Editing a minibinder against the RNA-binding protein KhpA

The site on KhpA poses a problem of mixed chemistry: a largely nonpolar helical surface is bordered by lysine and arginine side chains. A binder has to cover the greasy part while accommodating the charged and polar groups around it. The target comes from a candidate bacterial phylum, and the sequence may represent a single domain.

Target sequence: MKNLLEFIIKSLVDKPDEVKVDLSEKDGEIILTFSVNKEDMGKVIGKDGKIIKAIRTIIRARSIKEGKRVEINLEEKT

Starting binder, 92 residues: HLTIKEFANEARGFRNFLESGKEKGLVPTFINLLLIYEAAIHRQNELKAAGSKSKVSKKEKKRLARVIDELFDLIIEYKNKIHAVKAAKANQ

Folding the sequences together gives this model.
């Protein structure tokens, strides 16, 4: 799941070397937190949030097949 | 809103483009693939919620499930191709 999320995000952005994906676990749930360069945020979110919604759908579909619960967080950089 | 047949046609189109070997337009096509996958999952969830009230047959629901599996396989293949293309350019 971490590698799939990372590869999808890197395929979408102009600065793939600035993509960071962290995996942690809380209360039996996998938490994937990722960040991108500030100028790539729009490429990941997409119009009306449609791209980030699709990304979450893809990762959640994979997590169900693996029998795991997952949360995907996009971290905003200031 | 796409019909189940239209989702199947989209999957075929994504497969044909990938098999063409073309690199131009690969990332924009991948973005459309992600959006079509989300729409197909949404359609499936709508059909599950409607249950027997849906006019869509059990056979057509199984067709949609197979299309979703194909779309996911395409997502994996497209990401691998994009990374291979990017890796080749980084070595130039």
């Amino acid at each position: 799941m971490k590698n799939l999320l990372e590869f999808i995000i890197k395929s979408l952005v102009d600065k793939p070397d600035e993509v960071k994906v962290d995996l942690s676990e809380k209360d039996g749930e996998i938490i994937l937190t990722f960040s991108v360069n500030k100028e790539d945020m729009g490429k990941v979110i997409g119009k009306d949030g449609k791209i980030i919604k699709a990304i979450r759908t893809i990762i959640r579909a994979r997590s169900i097949k693996e029998g795991k619960r997952v949360e995907i967080n996009l971290e905003e950089k200031t | 809103h796409l019909t189940i047949k239209e989702f199947a046609n989209e999957a075929r189109g994504f497969r044909n483009f990938l098999e063409s070997g073309k690199e131009k337009g690969l990332v924009p096509t991948f973005i459309n693939l992600l959006l079509i996958y989300e729409a197909a999952i949404h359609r499936q969830n709508e059909l599950k919620a409607a249950g027997s009230k849906s006019k869509v047959s059990k056979k057509e629901k199984k067709r949609l499930a197979r299309v979703i599996d194909e779309l996911f396989d395409l997502i994996i293949e497209y990401k691998n191709k994009i990374h291979a293309v990017k890796a080749a350019k980084a070595n130039q």

The binder meets the target with its second and third helices. Each trial makes an edit to the template, meaning the top-ranked design at that point, and is compared with it. All structures and outcomes are computed rather than measured, so experiments could tell a different story.

Trial 1. K86Y replaces a lysine on the binder's third helix that hydrogen-bonds to the backbone of target Lys10. The variant ranks worse and is set aside. Tyr86 finds no stable partner, and contacts with target Phe7 are reshuffled. The rigid ring probably cannot bring its hydroxyl to the backbone that the flexible lysine reaches.

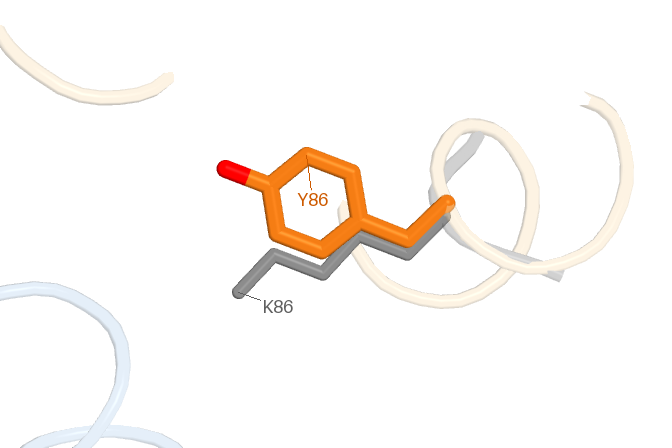
K86Y, with the old binder laid onto the new pose and no target residue near enough to draw; close-ups show the old side chain in gray, the new in orange and target residues in blue. In every panel, a dashed line is a polar contact in that particular model; the discussion ignores those that don't recur across predictions.

Trial 2. K86R changes the same lysine, with its bond to the target's Lys10 backbone, to arginine. The result is a large predicted gain, and this variant becomes the template. Arg86 hydrogen-bonds to the backbone of target Lys10, Ser11 and Val13 and lies against Ser11. Its guanidinium group likely suits the carbonyls exposed where the target's helix ends, offering a wider spread of donors than lysine or tyrosine.

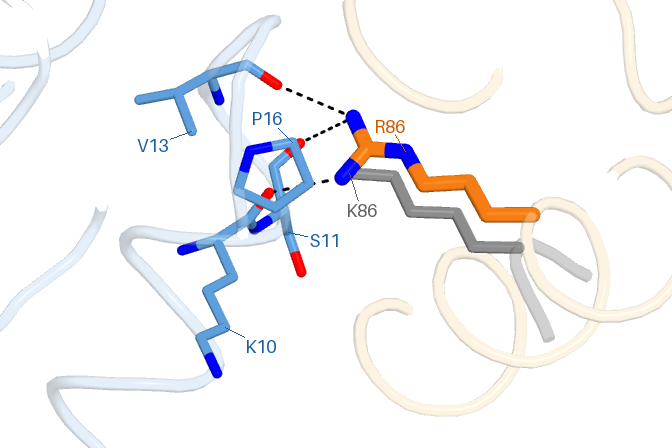
K86R beside target Lys10, Ser11, Val13 and Pro16.

Trial 3. I76A shortens a third-helix isoleucine that only grazes target Leu4. Predicted affinity decreases sharply, and Ile76 stays. Alanine has no lasting contact with the target, but so faint a lost contact hardly explains the outcome. The isoleucine may also support the binder's own packing.

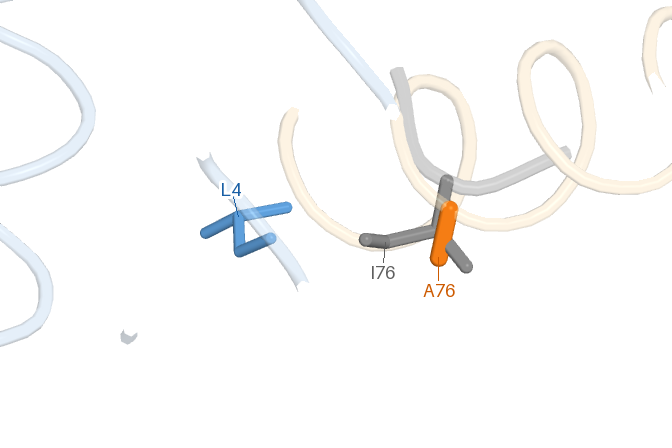
I76A near target Leu4.

Trial 4. I82L swaps in an isomer for the third-helix isoleucine that rests against target Ser11. It ranks much worse and is dropped. Leu82 only brushes Ser11. Although binder Arg86 gains a hydrogen bond to that serine, the second helix loses contacts: binder Phe30 and Leu34 with target Leu12, and binder Ile31 with target Ile51. Shape, beyond hydrophobicity alone, seems to matter here.

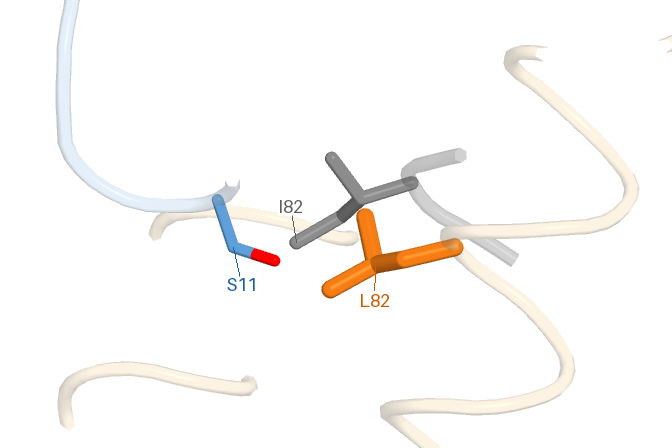
I82L next to target Ser11.

Trial 5. F72M alters a third-helix phenylalanine that touches target Leu4, Ile58 and Arg62. The variant is expected to be a much weaker binder, so the template stands. Met72 retains only Arg62, and the same second-helix contacts disappear as in trial 4. A slender, flexible chain apparently cannot fill the space the way the flat ring does.

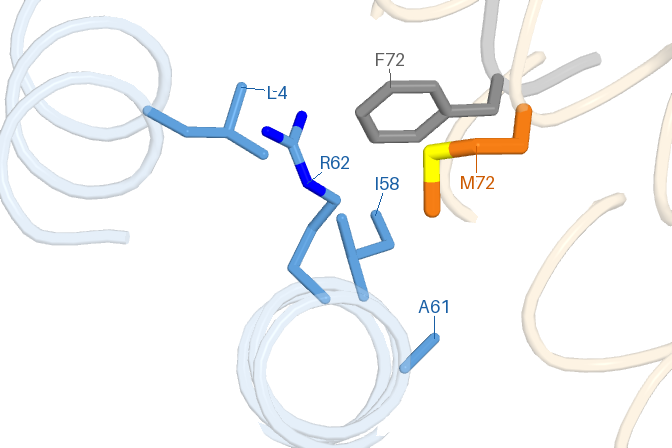
F72M among target Leu4, Ile58, Ala61 and Arg62.

Trial 6. I41N puts a polar amide in place of a second-helix isoleucine lying against target Thr57. A large predicted loss follows, and the edit is discarded. Asn41 still touches Thr57, but the binder's second helix again loses contacts with target Leu12 and Ile51. A nonpolar side chain may be the better cover for the threonine's methyl group, since an amide is costly to strip of water.

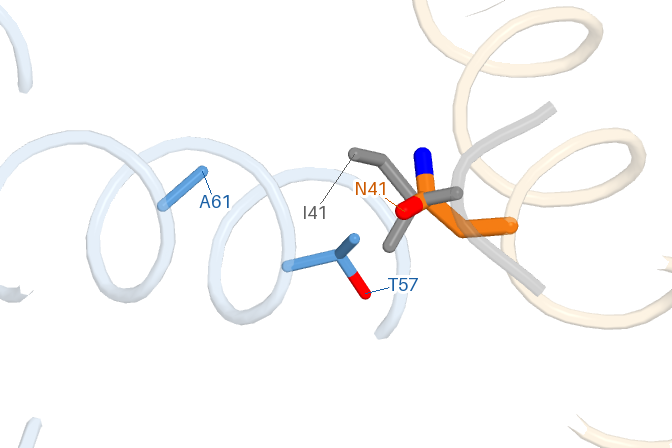
I41N with target Thr57 and Ala61.

Trial 7. F72W enlarges the binder ring that sits against target Leu4, Ile58 and Arg62. This is expected to hurt substantially, and Phe72 remains. Trp72 keeps Leu4 and Arg62 but, like methionine, misses Ile58, and second-helix contacts with target Leu12 and Ile51 are lost as well. Aromatic character alone seems insufficient; the indole may be too bulky to settle in the same place.

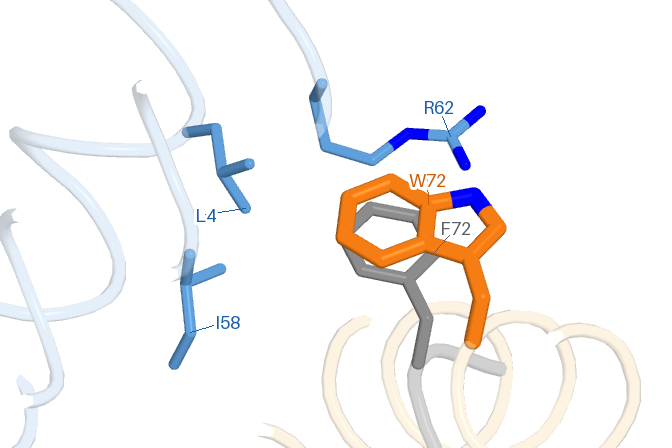
F72W among target Leu4, Ile58 and Arg62.

Trial 8. D69Q neutralizes a third-helix aspartate that forms a salt bridge with target Lys65 in the template. The design ranks far worse and is not kept. Gln69 makes no persistent contact, while binder Phe30 parts from target Ser11 and Leu12, and binder Ile31 from target Ile51. Removing a negative charge beside a basic surface plausibly contributes, though its effect cannot be separated from these wider shifts.

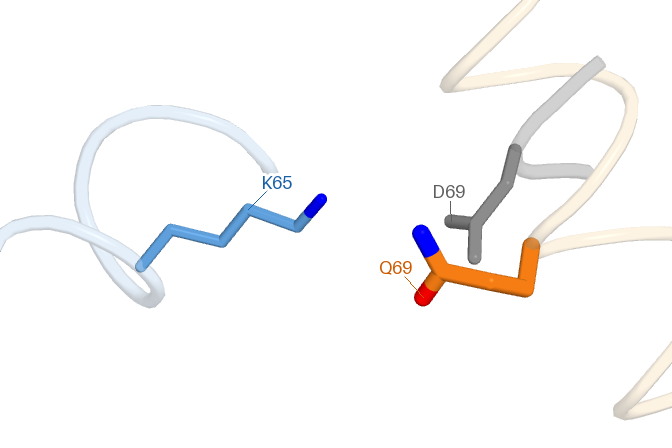
D69Q near target Lys65.

Trial 9. I82K introduces a positive charge where the binder's isoleucine meets target Ser11. Predicted affinity decreases, and the template is unchanged. Lys82 makes only glancing contact with the serine. Some new contacts appear elsewhere, but binder Leu35, Tyr37 and Glu38 lose their packing against target Lys50, Thr57 and Lys53, respectively. Like leucine, lysine probably lacks the bulk near the backbone that seats isoleucine here.

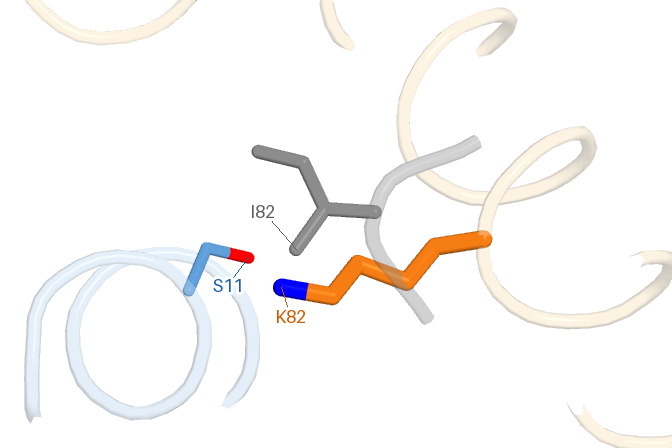
I82K next to target Ser11.

Trial 10. E38G removes the side chain of a second-helix glutamate that pairs with target Lys53 and also touches Ala54 and Thr57. The predicted loss is large, and the edit goes no further. Gly38 keeps just a trace of contact with Thr57. The missing salt bridge and packing are the likely causes, and glycine also tends to destabilize helices.

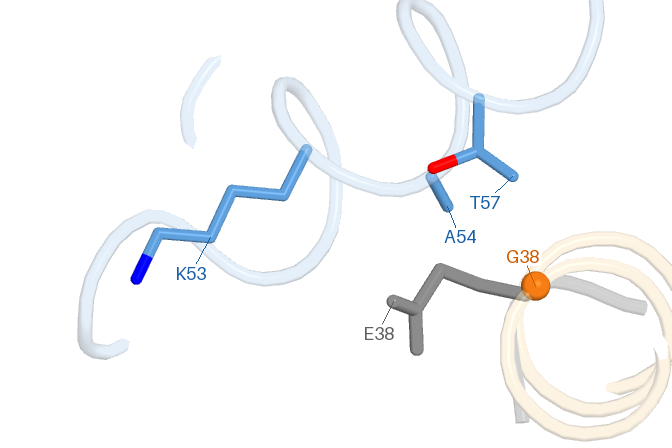
E38G facing target Lys53, Ala54 and Thr57.

Trial 11. F72N places a small polar residue where the binder's phenylalanine contacts target Leu4, Ile58 and Arg62. The variant is expected to be a far weaker binder and is left behind. Asn72 has no consistent partner, and the binder docks in a different pose. This suggests that the ring helps set the orientation of the whole interface.

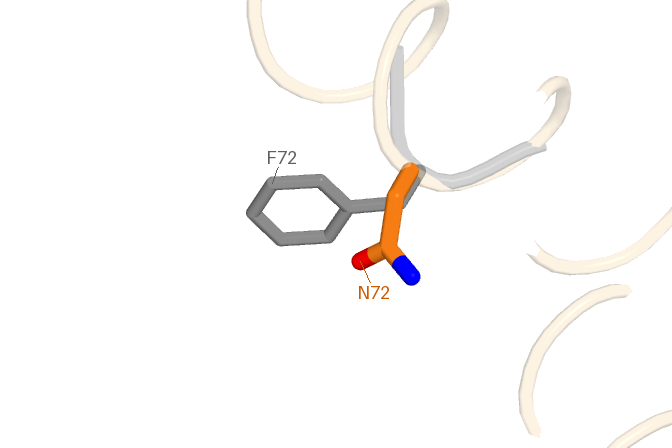
F72N, with the old binder laid onto the new pose and no target residue close enough to show.

Trial 12. F30Y adds a hydroxyl to a second-helix phenylalanine nestled against target Ile8, Ser11 and Leu12. It ranks much worse, so Phe30 is retained. Tyr30 keeps Ser11 and Leu12 but loses Ile8, and binder Tyr37 comes away from target Thr57. The hydroxyl may find neither room nor a hydrogen-bond partner in this mostly nonpolar spot.

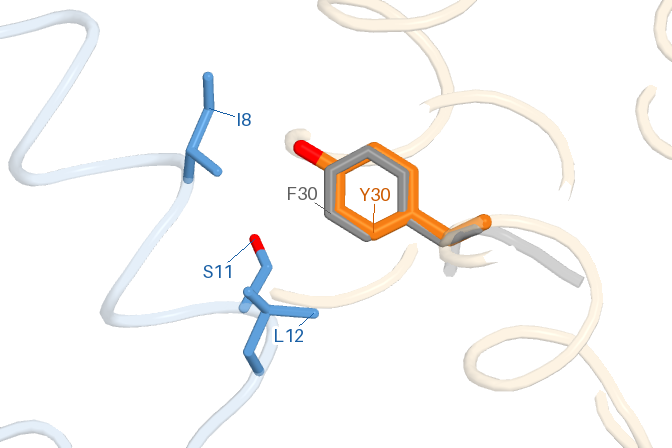
F30Y against target Ile8, Ser11 and Leu12.

Trial 13. E38D shortens by one methylene the binder glutamate that pairs with target Lys53 and touches Ala54 and Thr57. Predicted affinity increases, and the edit joins K86R in the template. Asp38 preserves the salt bridge and the Ala54 contact, and now hydrogen-bonds to Thr57. The shorter chain seems to place its carboxylate where it serves both the lysine and the threonine, neither of which glycine can engage in this way.

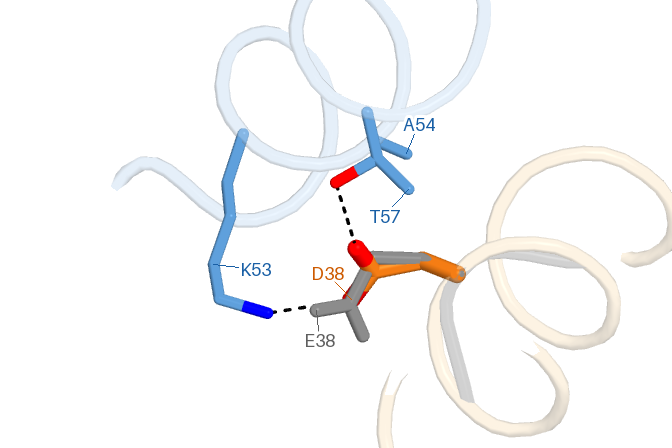
E38D facing target Lys53, Ala54 and Thr57.

Trial 14. N80H changes a third-helix asparagine that has no regular contact with the target. The edit is expected to hurt and is not adopted. His80 reaches target Phe7, but binder Phe72 loses its contact with target Ile58. The new contact at the edge may be worth less than the central one that goes missing.

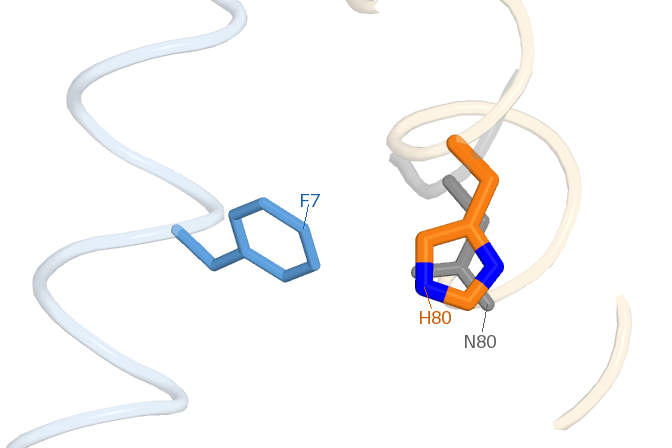
N80H near target Phe7.

Trial 15. L35F puts an aromatic ring on the second helix, where leucine lies against target Lys50 and Ile51. The ranking is essentially unchanged, and the template keeps Leu35. Phe35 touches the same target residues. The position appears to accept either nonpolar side chain without rewarding the extra bulk.

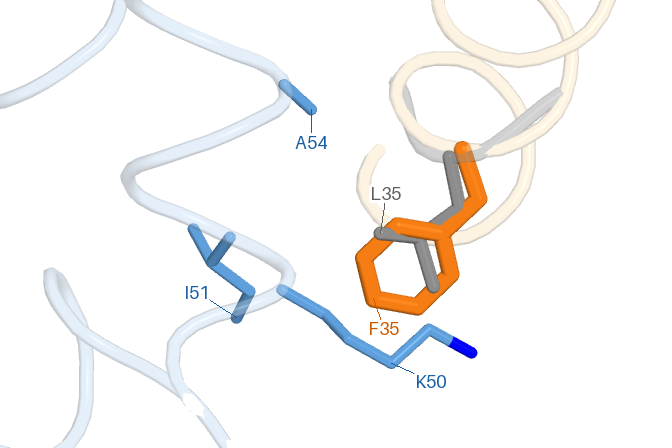
L35F beside target Lys50, Ile51 and Ala54.

Trial 16. I82Q replaces the binder isoleucine next to target Ser11 with a polar glutamine. This brings a predicted loss, and Ile82 stays. Gln82 both touches and hydrogen-bonds to Ser11, yet binder Arg86 loses its bonds to the backbone of target Ser11 and Val13, and binder Phe72 leaves target Ile58. As with leucine and lysine, departing from isoleucine's shape seems to unsettle contacts elsewhere.

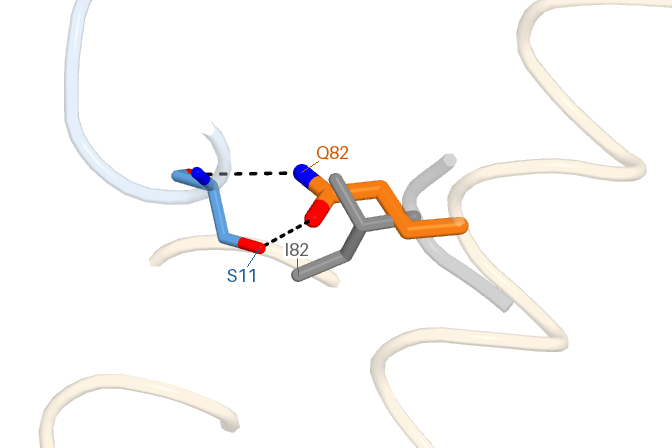
I82Q next to target Ser11.

Trial 17. F72I substitutes a branched aliphatic side chain for the binder ring that meets target Leu4, Ile58 and Arg62. It ranks far worse and is dropped. The complex cannot be placed reliably, so no new contacts can be assigned. Together with methionine, tryptophan and asparagine, this points to a need for phenylalanine's particular size and flat shape.

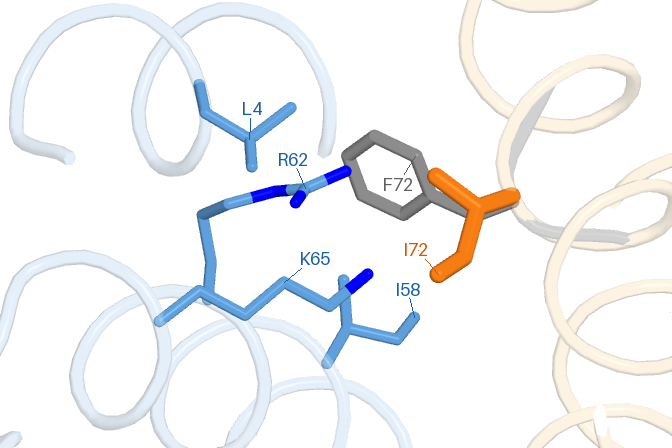
F72I, with the variant laid onto the template's pose, among target Leu4, Ile58, Arg62 and Lys65.

Trial 18. K79A trims a third-helix lysine that lies along target Leu4 and Phe7. The variant is expected to be a stronger binder and becomes the template. Ala79 still touches Phe7, and binder Asn80 now does too, while the salt bridge between binder Asp69 and target Lys65 is lost. A small, uncharged side chain may let the helix settle closer to the ring, and it removes a positive charge facing a basic target.

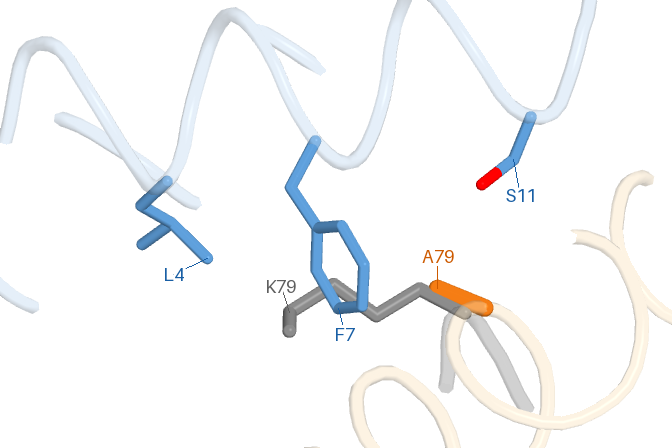
K79A near target Leu4, Phe7 and Ser11.

The best design overall carries E38D+K79A+K86R. It ranks far better than the start, and its interface is predicted with confidence.

Final binder: HLTIKEFANEARGFRNFLESGKEKGLVPTFINLLLIYDAAIHRQNELKAAGSKSKVSKKEKKRLARVIDELFDLIIEYANKIHAVRAAKANQ

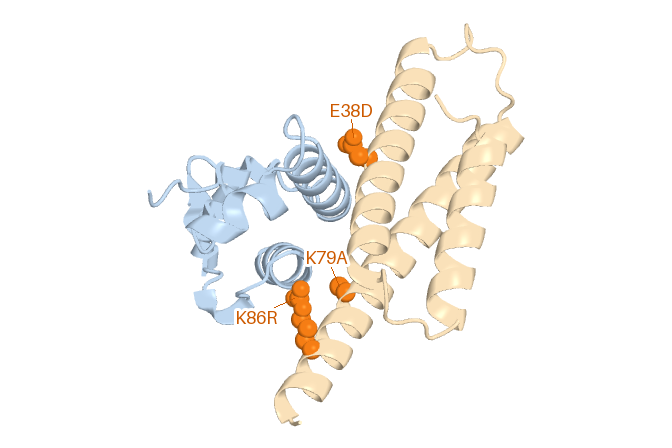
The whole final complex, with the target in pale blue, the binder in pale orange and the side chains that differ from the start as orange spheres.

For this target, the predictions favor a closely fitted nonpolar center. Binder position 72 calls for phenylalanine against target Leu4, Ile58 and Arg62, and position 30 for phenylalanine rather than tyrosine by target Ser11 and Leu12. Isoleucine is preferred to the alternatives tried at binder positions 41, 76 and 82, while position 35 accepts leucine or phenylalanine. Binder Ile31, Leu34, Tyr37, Ile75 and His83 also line the modelled interface but are untested.

Around that center, the predictions favor arginine at binder position 86 for the target backbone at Lys10, Ser11 and Val13, aspartate at 38 for target Lys53 and Thr57, and a small alanine at 79 against target Phe7. Aspartate is preferred to glutamine at binder position 69, although its salt bridge is absent from the final model. The changes to avoid are reshaping Phe72 or Ile82, adding polar groups at positions 30 and 41, stripping the side chain from position 38, and gaining a local contact while established ones give way.